Scientist: The target is small ribosomal subunit protein bS20 from Actinomycetes: MANIKSQQKRNKTNERARLRNKSVKSSLRTAVRAFREAAHAGDKEKAAELLVSTNRKLDKAASKGVIHKNQAANKKSALAQALNKL

The starting antibody Fv, with heavy (HC) and light (LC) chains each numbered sequentially, is: VH: EVQLQQSGPGLVKPSQTLSLTCAISGDSVSSSLSRWNWIRQSPSRGLEWLGRTYYVKKWRNDYAVSVKSRITINPDTSKNQFSLQLNSVTPEDTAVYYCARELVIFEGDTLVFRMDVWGQGTMVTVSS VL: QAVVTQPASVSGSPGQSITISCTGTSSDVGIFDDVSWYQQHPGKAPKLIIYEGSKRPSGISYRFSGSKSGNTASLTISGLQAEDEANYYCSSRDGPISFGGGTKVTVL

Co-folded model of the target and the binder:
């Protein structure tokens, strides 16, 4: 009885973590896409606003362990370089 | 493969409107990867970017500050062309005018701009 | 006022290497992020030979190389040939597109 309930709780916790990570990654992809669209259009003011919010999301995802801190740092650098070309 | 063919009159009187057309083959004026630019060249000012038109979700224009009050650049999707209109010309507008494609793509994470295809040029003289 | 400056002329003998500089003139613009180089023969349109500071479009000879350091971009033409005699322009995209004044290359 106790072992079955303990495993069921652990399974439910693992599923919640999986769904949260999927949601965070989806939010990141949406933010990066919005930045790329603004940059592609040459809208540097909009791209700059989106860079700030996207960088915040990248840092939060790294702090939650959803992505590696090196991945977050590399993406932030790439987006900043793209903005500087506008 | 991509080619730009310019047309338009080479003589314009002061105070009139300069009009040029650039016909596109091998690409679409509405391609989201391409921006369609006008540049002019004179001995006194050298190469000078005038502006561009492009389509990303909607039609957009960017114009150089020096000509912003007088310039219009329009696409024509049915003819696959884009045009330059410059109002109220003076002799200082005498130049060779070029259209050019600027390819805008991400190479990996790097946003790259290449003005890689140019029209043949049109000499425009503004004189009485 | 020009955002970038180039020397008015550079000359070299066949087989030599020459270098053309392109320097930003604004103290509040310290780094080129997207420098391009164009070759223009008399009566012809400019032709893109270098983009992104150092990349060559397809069909451009390896004799053309680009580099940048701080506020200066450089175009080097190695193995100089008579057909290289032309005007060369740099451009930057730190804000609006601006072109240098051009450098006439003479092959002696």
């Amino acid at each position: 009885m106790a072992n079955i309930k303990s495993q069921q709780k652990r399974n439910k916790t693992n599923e919640r973590a999986r769904l949260r990570n999927k949601s965070v990654k989806s939010s990141l992809r949406t933010a990066v896409r919005a930045f790329r669209e603004a940059a592609h259009a040459g809208d540097k003011e909009k791209a700059a606003e989106l860079l700030v919010s996207t960088n915040r999301k990248l840092d939060k995802a790294a702090s939650k362990g959803v992505i590696h801190k090196n991945q977050a740092a590399n993406k932030k650098s790439a987006l900043a370089q793209a903005l500087n070309k506008l | 493969e991509v080619q730009l063919q310019q047309s338009g009159p080479g003589l314009v009187k002061p105070s009139q409107t300069l009009s040029l057309t650039c016909a596109i083959s091998g690409d679409s004026v509405s391609s989201s990867l391409s921006r369609w630019n006008w540049i002019r060249q004179s001995p006194s000012r050298g190469l000078e970017w005038l502006g561009r038109t492009y389509y990303v979700k909607k039609w957009r224009n960017d114009y150089a500050v020096s000509v912003k009050s007088r310039i219009t650049i329009n696409p024509d999707t049915s003819k696959n062309q884009f045009s330059l209109q410059l109002n109220s010309v003076t002799p200082e507008d005498t130049a060779v005018y070029y259209c050019a494609r600027e390819l805008v793509i991400f190479e990996g994470d790097t946003l790259v701009f290449r003005m890689d295809v140019w029209g043949q040029g049109t000499m425009v003289t503004v004189s009485s | 006022q020009a955002v970038v400056t180039q020397p008015a002329s550079v000359s070299g003998s066949p087989g030599q290497s020459i270098t053309i500089s392109c320097t930003g003139t604004s103290s509040d613009v310290g780094i080129f992020d997207d420098v391009s180089w164009y070759q223009q023969h008399p009566g012809k349109a400019p032709k893109l030979i270098i983009y992104e500071g150092s990349k060559r479009p397809s069909g451009i000879s390896y004799r053309f190389s680009g580099s940048k350091s701080g506020n200066t971009a450089s175009l080097t033409i190695s193995g100089l040939q008579a057909e290289d005699e032309a005007n060369y322009y740099c451009s930057s995209r730190d804000g609006p597109i601006s072109f240098g004044g051009g450098t006439k290359v003479t092959v002696l």

Colleague: Every structure and outcome here is a computed prediction, not a laboratory measurement.

Scientist: What does HC Val104Leu do in CDR-H3?

Colleague: It scores level with the parent, our best design so far, and is not kept. Valine's backbone hydrogen bond to target His40 gives way to leucine packing against the same residue, apparently an even trade.

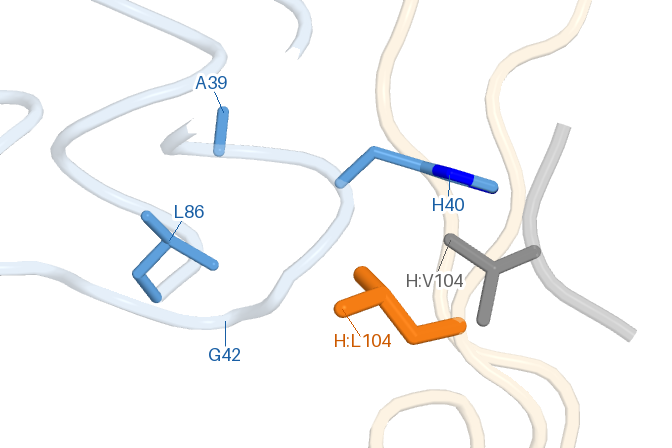
HC Val104Leu is shown with the old side chain in gray, the new one in orange, and target Ala39, His40, Gly42 and Leu86 in blue. Throughout, dashed lines are the polar contacts of just the one model drawn; the description keeps to bonds found in a majority of the models.

Scientist: And HC Ser32Asp/HC Glu107Leu/LC Asp94Val, across CDR-H1, CDR-H3 and CDR-L3?

Colleague: That variant scores below the parent. Beforehand, HC Ser32 only grazes target His40, and the other two have no consistent partner on the target. Afterward, the binder cannot be placed reliably. These contacts neither explain the drop nor single out an edit.

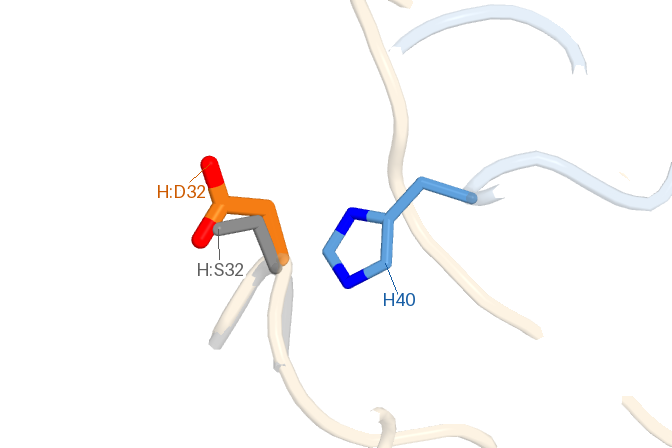
HC Ser32Asp appears near target His40, with the variant overlaid on the parent's pose.

Scientist: How about HC Val104Gln?

Colleague: It scores below the parent. Where valine makes its backbone bond to target His40, glutamine leaves the docking uncertain. Since leucine is tolerated, I infer that this spot prefers a nonpolar side chain to an amide that needs hydrogen-bond partners.

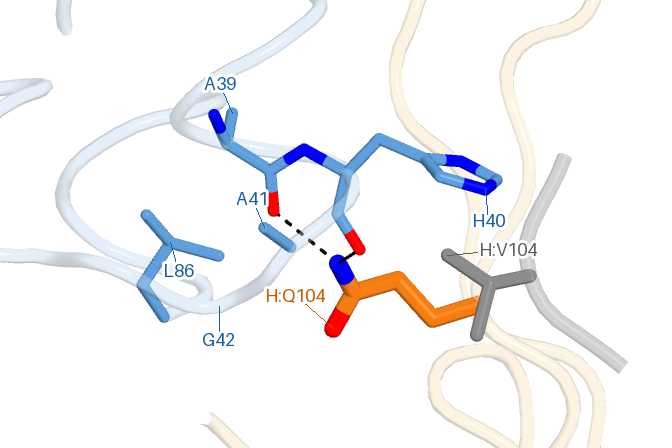
HC Val104Gln is drawn with target Ala39, His40, Ala41, Gly42 and Leu86.

Scientist: What happens with HC Leu111Thr, also in CDR-H3?

Colleague: Threonine scores below the parent. Leucine rests against target Ala82 and Leu86 while its backbone bonds to Lys85, and the variant has no dependable pose. A shorter, more polar side chain probably covers that hydrophobic patch poorly.

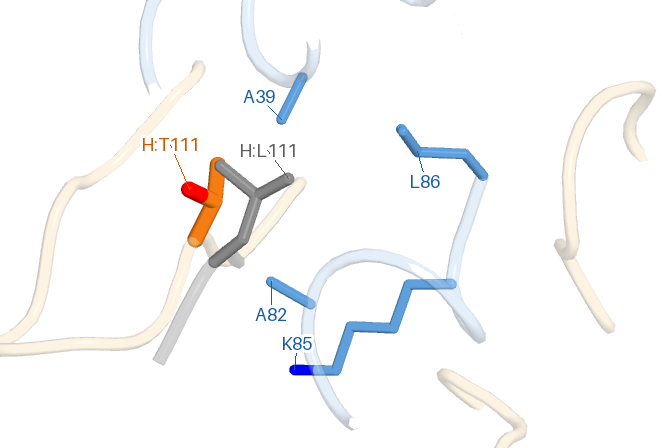
HC Leu111Thr is overlaid on the parent's pose beside target Ala39, Ala82, Lys85 and Leu86.

Scientist: What about HC Ser32Asp alone?

Colleague: The two designs score about the same, so the parent stays. Aspartate, like serine, only brushes target His40. The earlier triple variant's drop therefore seems to come from its other edits or from the combination.

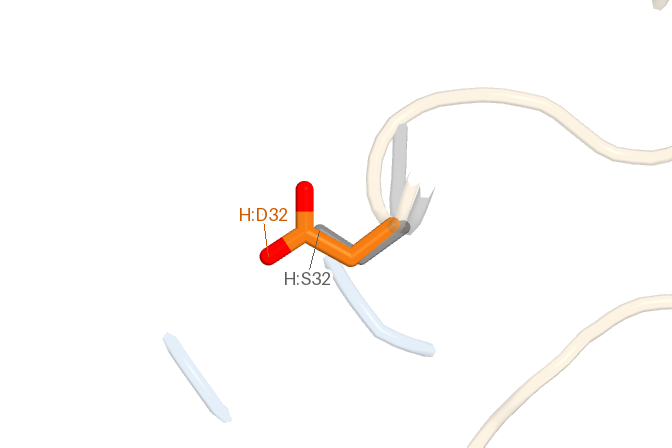
HC Ser32Asp is shown with the parent overlaid on the new pose and no target residue near enough to draw.

Scientist: How does HC Val56Tyr fare in CDR-H2?

Colleague: It scores far above the parent and is carried forward. Valine touches only target Ala41. Tyrosine keeps that contact, lies against His40 and hydrogen-bonds to Glu37. Its broad ring and polar tip seem to suit this stretch of target helix, where packing surface sits beside an exposed carboxylate.

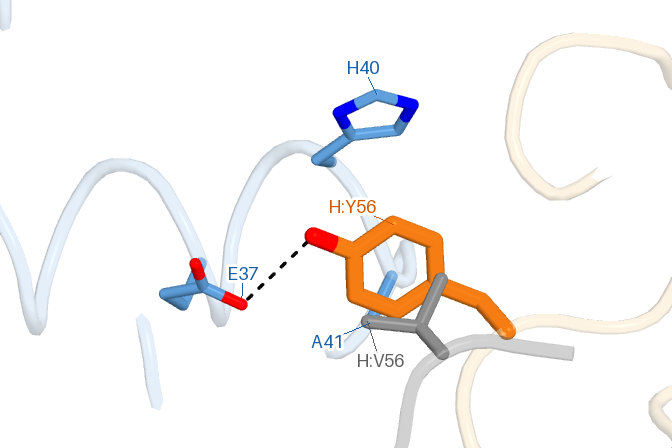
HC Val56Tyr is shown with target Glu37, His40 and Ala41.

Scientist: And LC Arg93Tyr in CDR-L3?

Colleague: This one scores far below the new parent. Arginine lies against target Lys85, whereas tyrosine yields no trustworthy arrangement of the complex. A rigid ring may not fit where a slender, flexible chain can bend alongside the lysine.

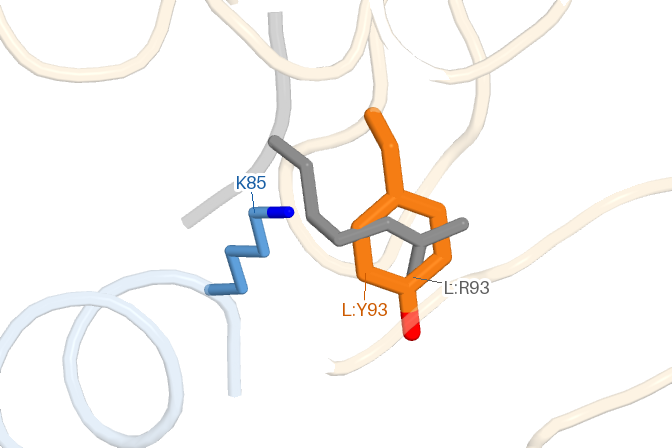
LC Arg93Tyr appears beside target Lys85.

Scientist: What comes of HC Asp109Asn in CDR-H3?

Colleague: It scores far below the parent. Aspartate forms salt bridges with target Arg36 and Lys75 and touches Ala78. With asparagine, the placement becomes uncertain. The two are nearly the same shape, which points to the negative charge as the useful feature between these basic residues.

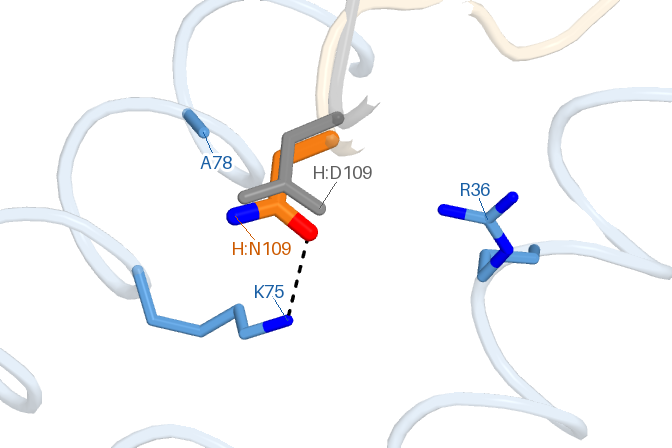
HC Asp109Asn is drawn with target Arg36, Lys75 and Ala78.

Scientist: How about HC Tyr56Asn/HC Val104Gln/LC Asp33Asn, which includes a CDR-L1 edit?

Colleague: Together they score below the parent. HC Asn56 loses tyrosine's contacts with target Glu37 and His40, touching Ala41 and Gly42 and bonding to the Gly42 backbone. HC Gln104 trades its His40 contacts for a bond to the target's Ala39 backbone, and LC Asn33 loses faint contact with target Gln81 and Lys85.

Elsewhere, HC Leu33 and HC Phe106 gain packing, but HC Tyr54 loses its bond to the target's Ala41 backbone and HC Leu111 leaves target Ala39. The new contacts apparently fail to repay the losses, though no single edit can be blamed.

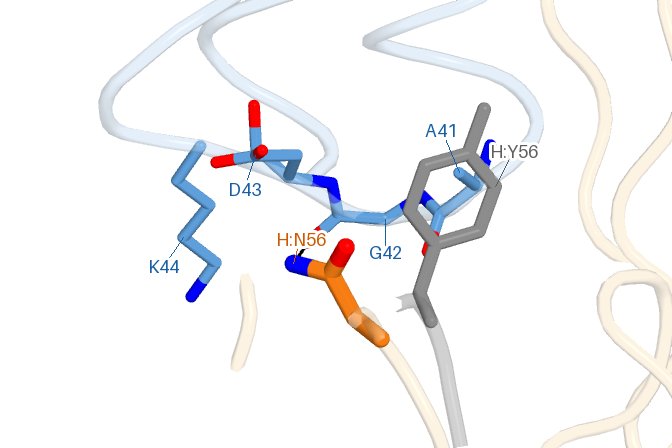
HC Tyr56Asn is shown with target Ala41, Gly42, Asp43 and Lys44, with the parent overlaid on the new pose.

Scientist: What does HC Asp109Leu do?

Colleague: Leucine scores below the parent. It still meets target Ala78, but both salt bridges disappear, as do the bond from HC Val104 to target His40 and the packing of HC Leu111 on target Ala39. Nonpolar contact may partly offset the missing charge, since the drop is smaller than with asparagine.

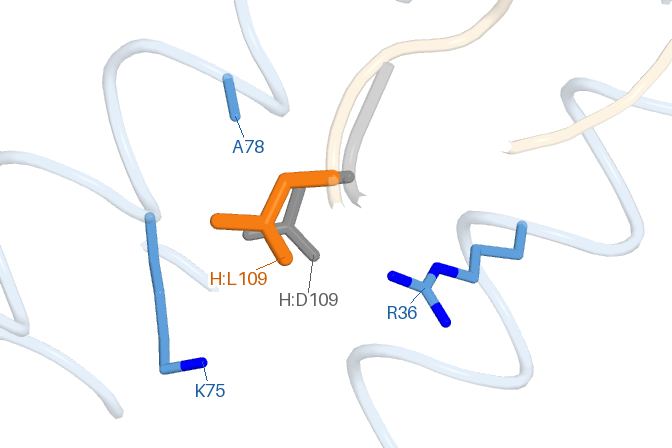
HC Asp109Leu appears with target Arg36, Lys75 and Ala78.

Scientist: And LC Asp94Leu in CDR-L3?

Colleague: That scores far below the parent. In this parent, the aspartate makes a salt bridge with target Lys44, and with leucine no clear pose emerges. Losing the charge pair is a plausible cause. It would not explain the earlier variant containing valine here, whose parent lacks that bridge.

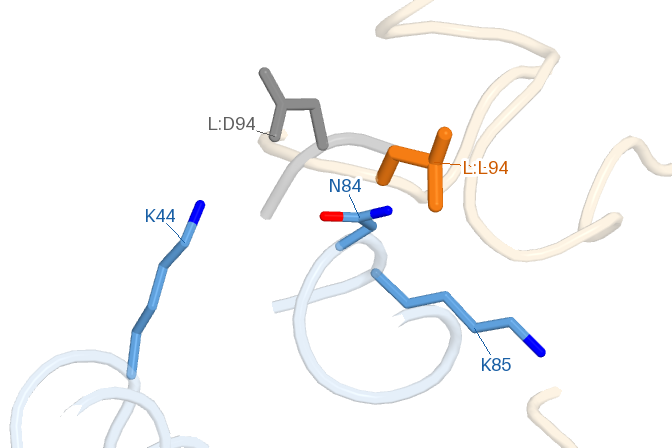
LC Asp94Leu is overlaid on the parent's pose near target Lys44, Asn84 and Lys85.

Scientist: Where does HC Arg35Ser, in CDR-H1, land?

Colleague: Far below the parent. Arginine hydrogen-bonds to the backbone of target His40, while the serine variant cannot be docked with confidence. Serine is probably too short to span that gap.

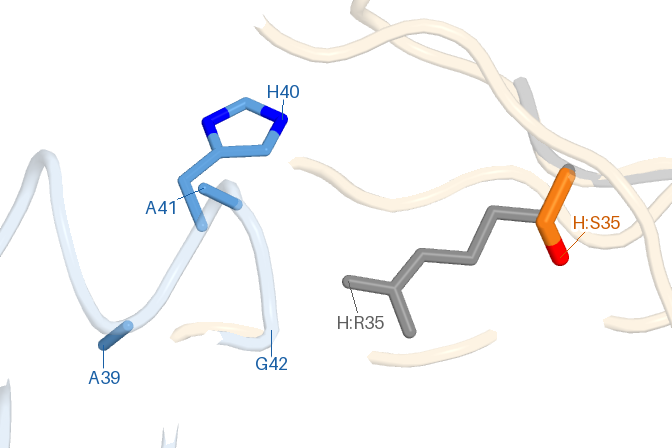
HC Arg35Ser is overlaid on the parent's pose with target Ala39, His40, Ala41 and Gly42.

Scientist: What about HC Leu111Ile?

Colleague: Isoleucine scores far below the parent. Here leucine sits against target Ala39 and Ala82 and keeps its backbone bond to Lys85, but the edit leaves the pose unresolved. Hydrophobicity alone seems insufficient. Isoleucine and threonine both branch right next to the backbone, which may spoil the fit or the loop's shape.

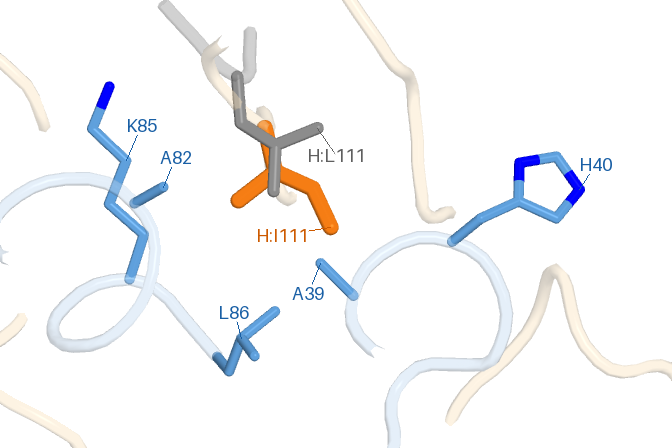
HC Leu111Ile is drawn with target Ala39, His40, Ala82, Lys85 and Leu86.

Scientist: And HC Asp109Gly?

Colleague: It scores far below the parent. Glycine has no side chain to pair with target Arg36 and Lys75 or to cover Ala78, and no reliable complex is predicted. Extra loop flexibility may contribute, but lost charge is what all three replacements share.

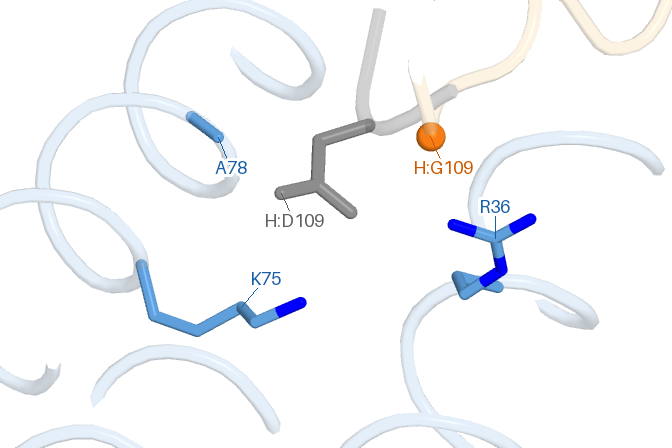
HC Asp109Gly is overlaid on the parent's pose beside target Arg36, Lys75 and Ala78.

Scientist: How does HC Leu33Asn do in CDR-H1?

Colleague: It scores above the parent and takes its place, retaining HC Tyr56. Leucine hardly reaches target His40, whereas asparagine hydrogen-bonds to it, and HC Tyr56 gains a bond to that histidine too. A small amide seems a better partner for the polar imidazole than a loosely placed hydrocarbon.

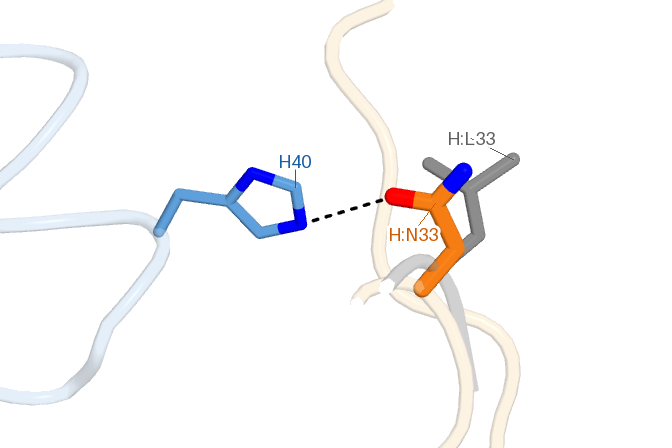
HC Leu33Asn appears beside target His40.

Scientist: What happens with HC Arg35Lys?

Colleague: Lysine scores below the parent. Arginine's bond to the target's His40 backbone goes, and lysine finds no lasting contact. HC Tyr54 loses its bond to the target's Ala41 backbone, and HC Tyr56 loses its bonds to target Glu37 and His40 while gaining contact with Asp43. Taken with serine, this suggests that arginine's reach and hydrogen-bonding geometry matter beyond its charge.

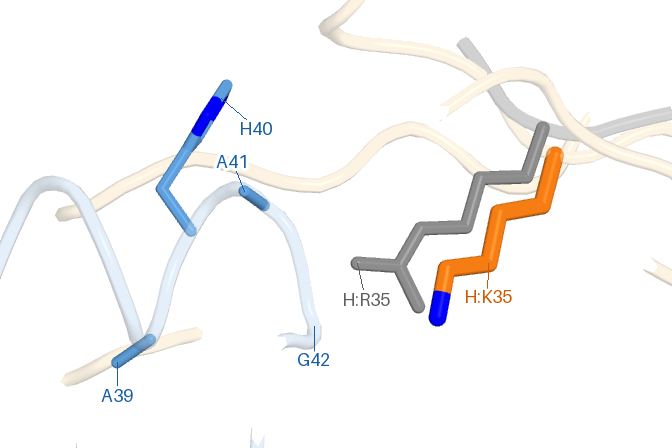
HC Arg35Lys is shown with target Ala39, His40, Ala41 and Gly42.

Scientist: And HC Ser32Glu/HC Phe106Trp/LC Asp34Ser, across CDR-H1, CDR-H3 and CDR-L1?

Colleague: The combination scores above the parent, and all three edits are kept. HC Glu32 bonds through its backbone to target His40, which serine only skims. HC Trp106 retains phenylalanine's packing on target Arg36, reaches Ala82 and bonds to the Arg36 backbone, consistent with a larger ring that carries an NH donor. LC Ser34 lies against target Lys85, as aspartate does.

Elsewhere, HC Asp109 gains packing on target Ala78 and LC Arg93 bonds to the target's Lys85 backbone, while HC Tyr56 loses its bond to target His40. The gain cannot be assigned to any one edit.

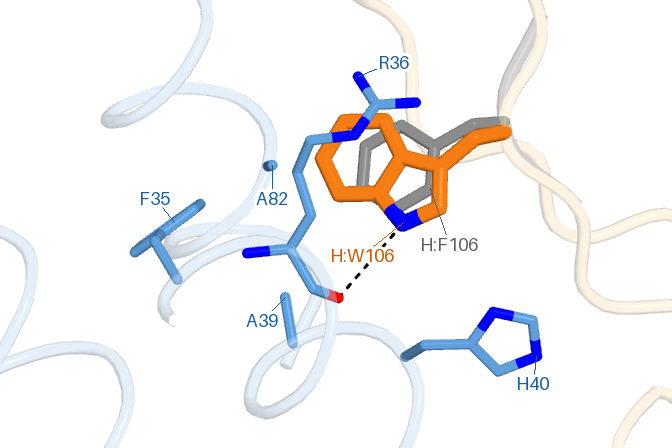
HC Phe106Trp is drawn with target Phe35, Arg36, Ala39, His40 and Ala82.

Scientist: Which design is best overall?

Colleague: That one, carrying HC Ser32Glu/HC Leu33Asn/HC Val56Tyr/HC Phe106Trp/LC Asp34Ser. It scores far above the start and has a confidently predicted interface. Its sequence is: VH: EVQLQQSGPGLVKPSQTLSLTCAISGDSVSSENSRWNWIRQSPSRGLEWLGRTYYYKKWRNDYAVSVKSRITINPDTSKNQFSLQLNSVTPEDTAVYYCARELVIWEGDTLVFRMDVWGQGTMVTVSS VL: QAVVTQPASVSGSPGQSITISCTGTSSDVGIFDSVSWYQQHPGKAPKLIIYEGSKRPSGISYRFSGSKSGNTASLTISGLQAEDEANYYCSSRDGPISFGGGTKVTVL

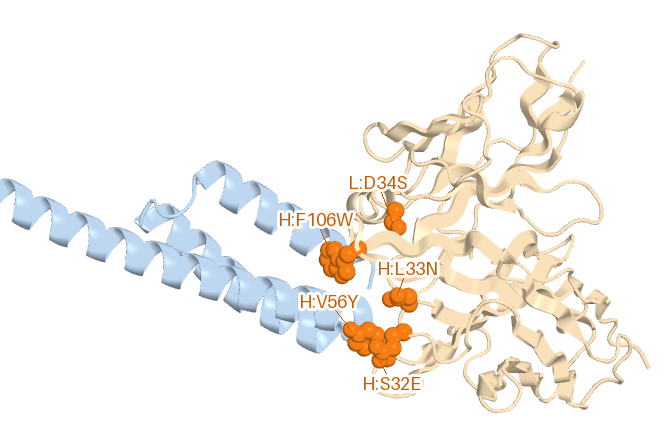
The whole final complex shows the target in pale blue, the binder in pale orange and the side chains that differ from the start as orange spheres.

Scientist: So what does this target want from a binder?

Colleague: Around target Glu37, His40 and Ala41, the predictions favor packing combined with hydrogen bonds: tyrosine at HC 56, asparagine at HC 33, arginine at HC 35, and a nonpolar valine or leucine at HC 104. Near target Arg36, Lys75 and Ala82, they favor negatively charged aspartate at HC 109 and leucine's particular shape at HC 111. Tryptophan at HC 106 is supported only alongside HC Glu32 and LC Ser34.

Target Lys85 is held in the model by LC Arg93, a salt bridge from LC Glu52 and packing from HC Phe113, though the last two are untested by edits. The predictions argue against removing the charge at HC 109 or LC 94, putting tyrosine at LC 93, or branching next to the backbone at HC 111. Even conservative swaps score below the parent where a contact appears to depend on exact charge, reach or shape.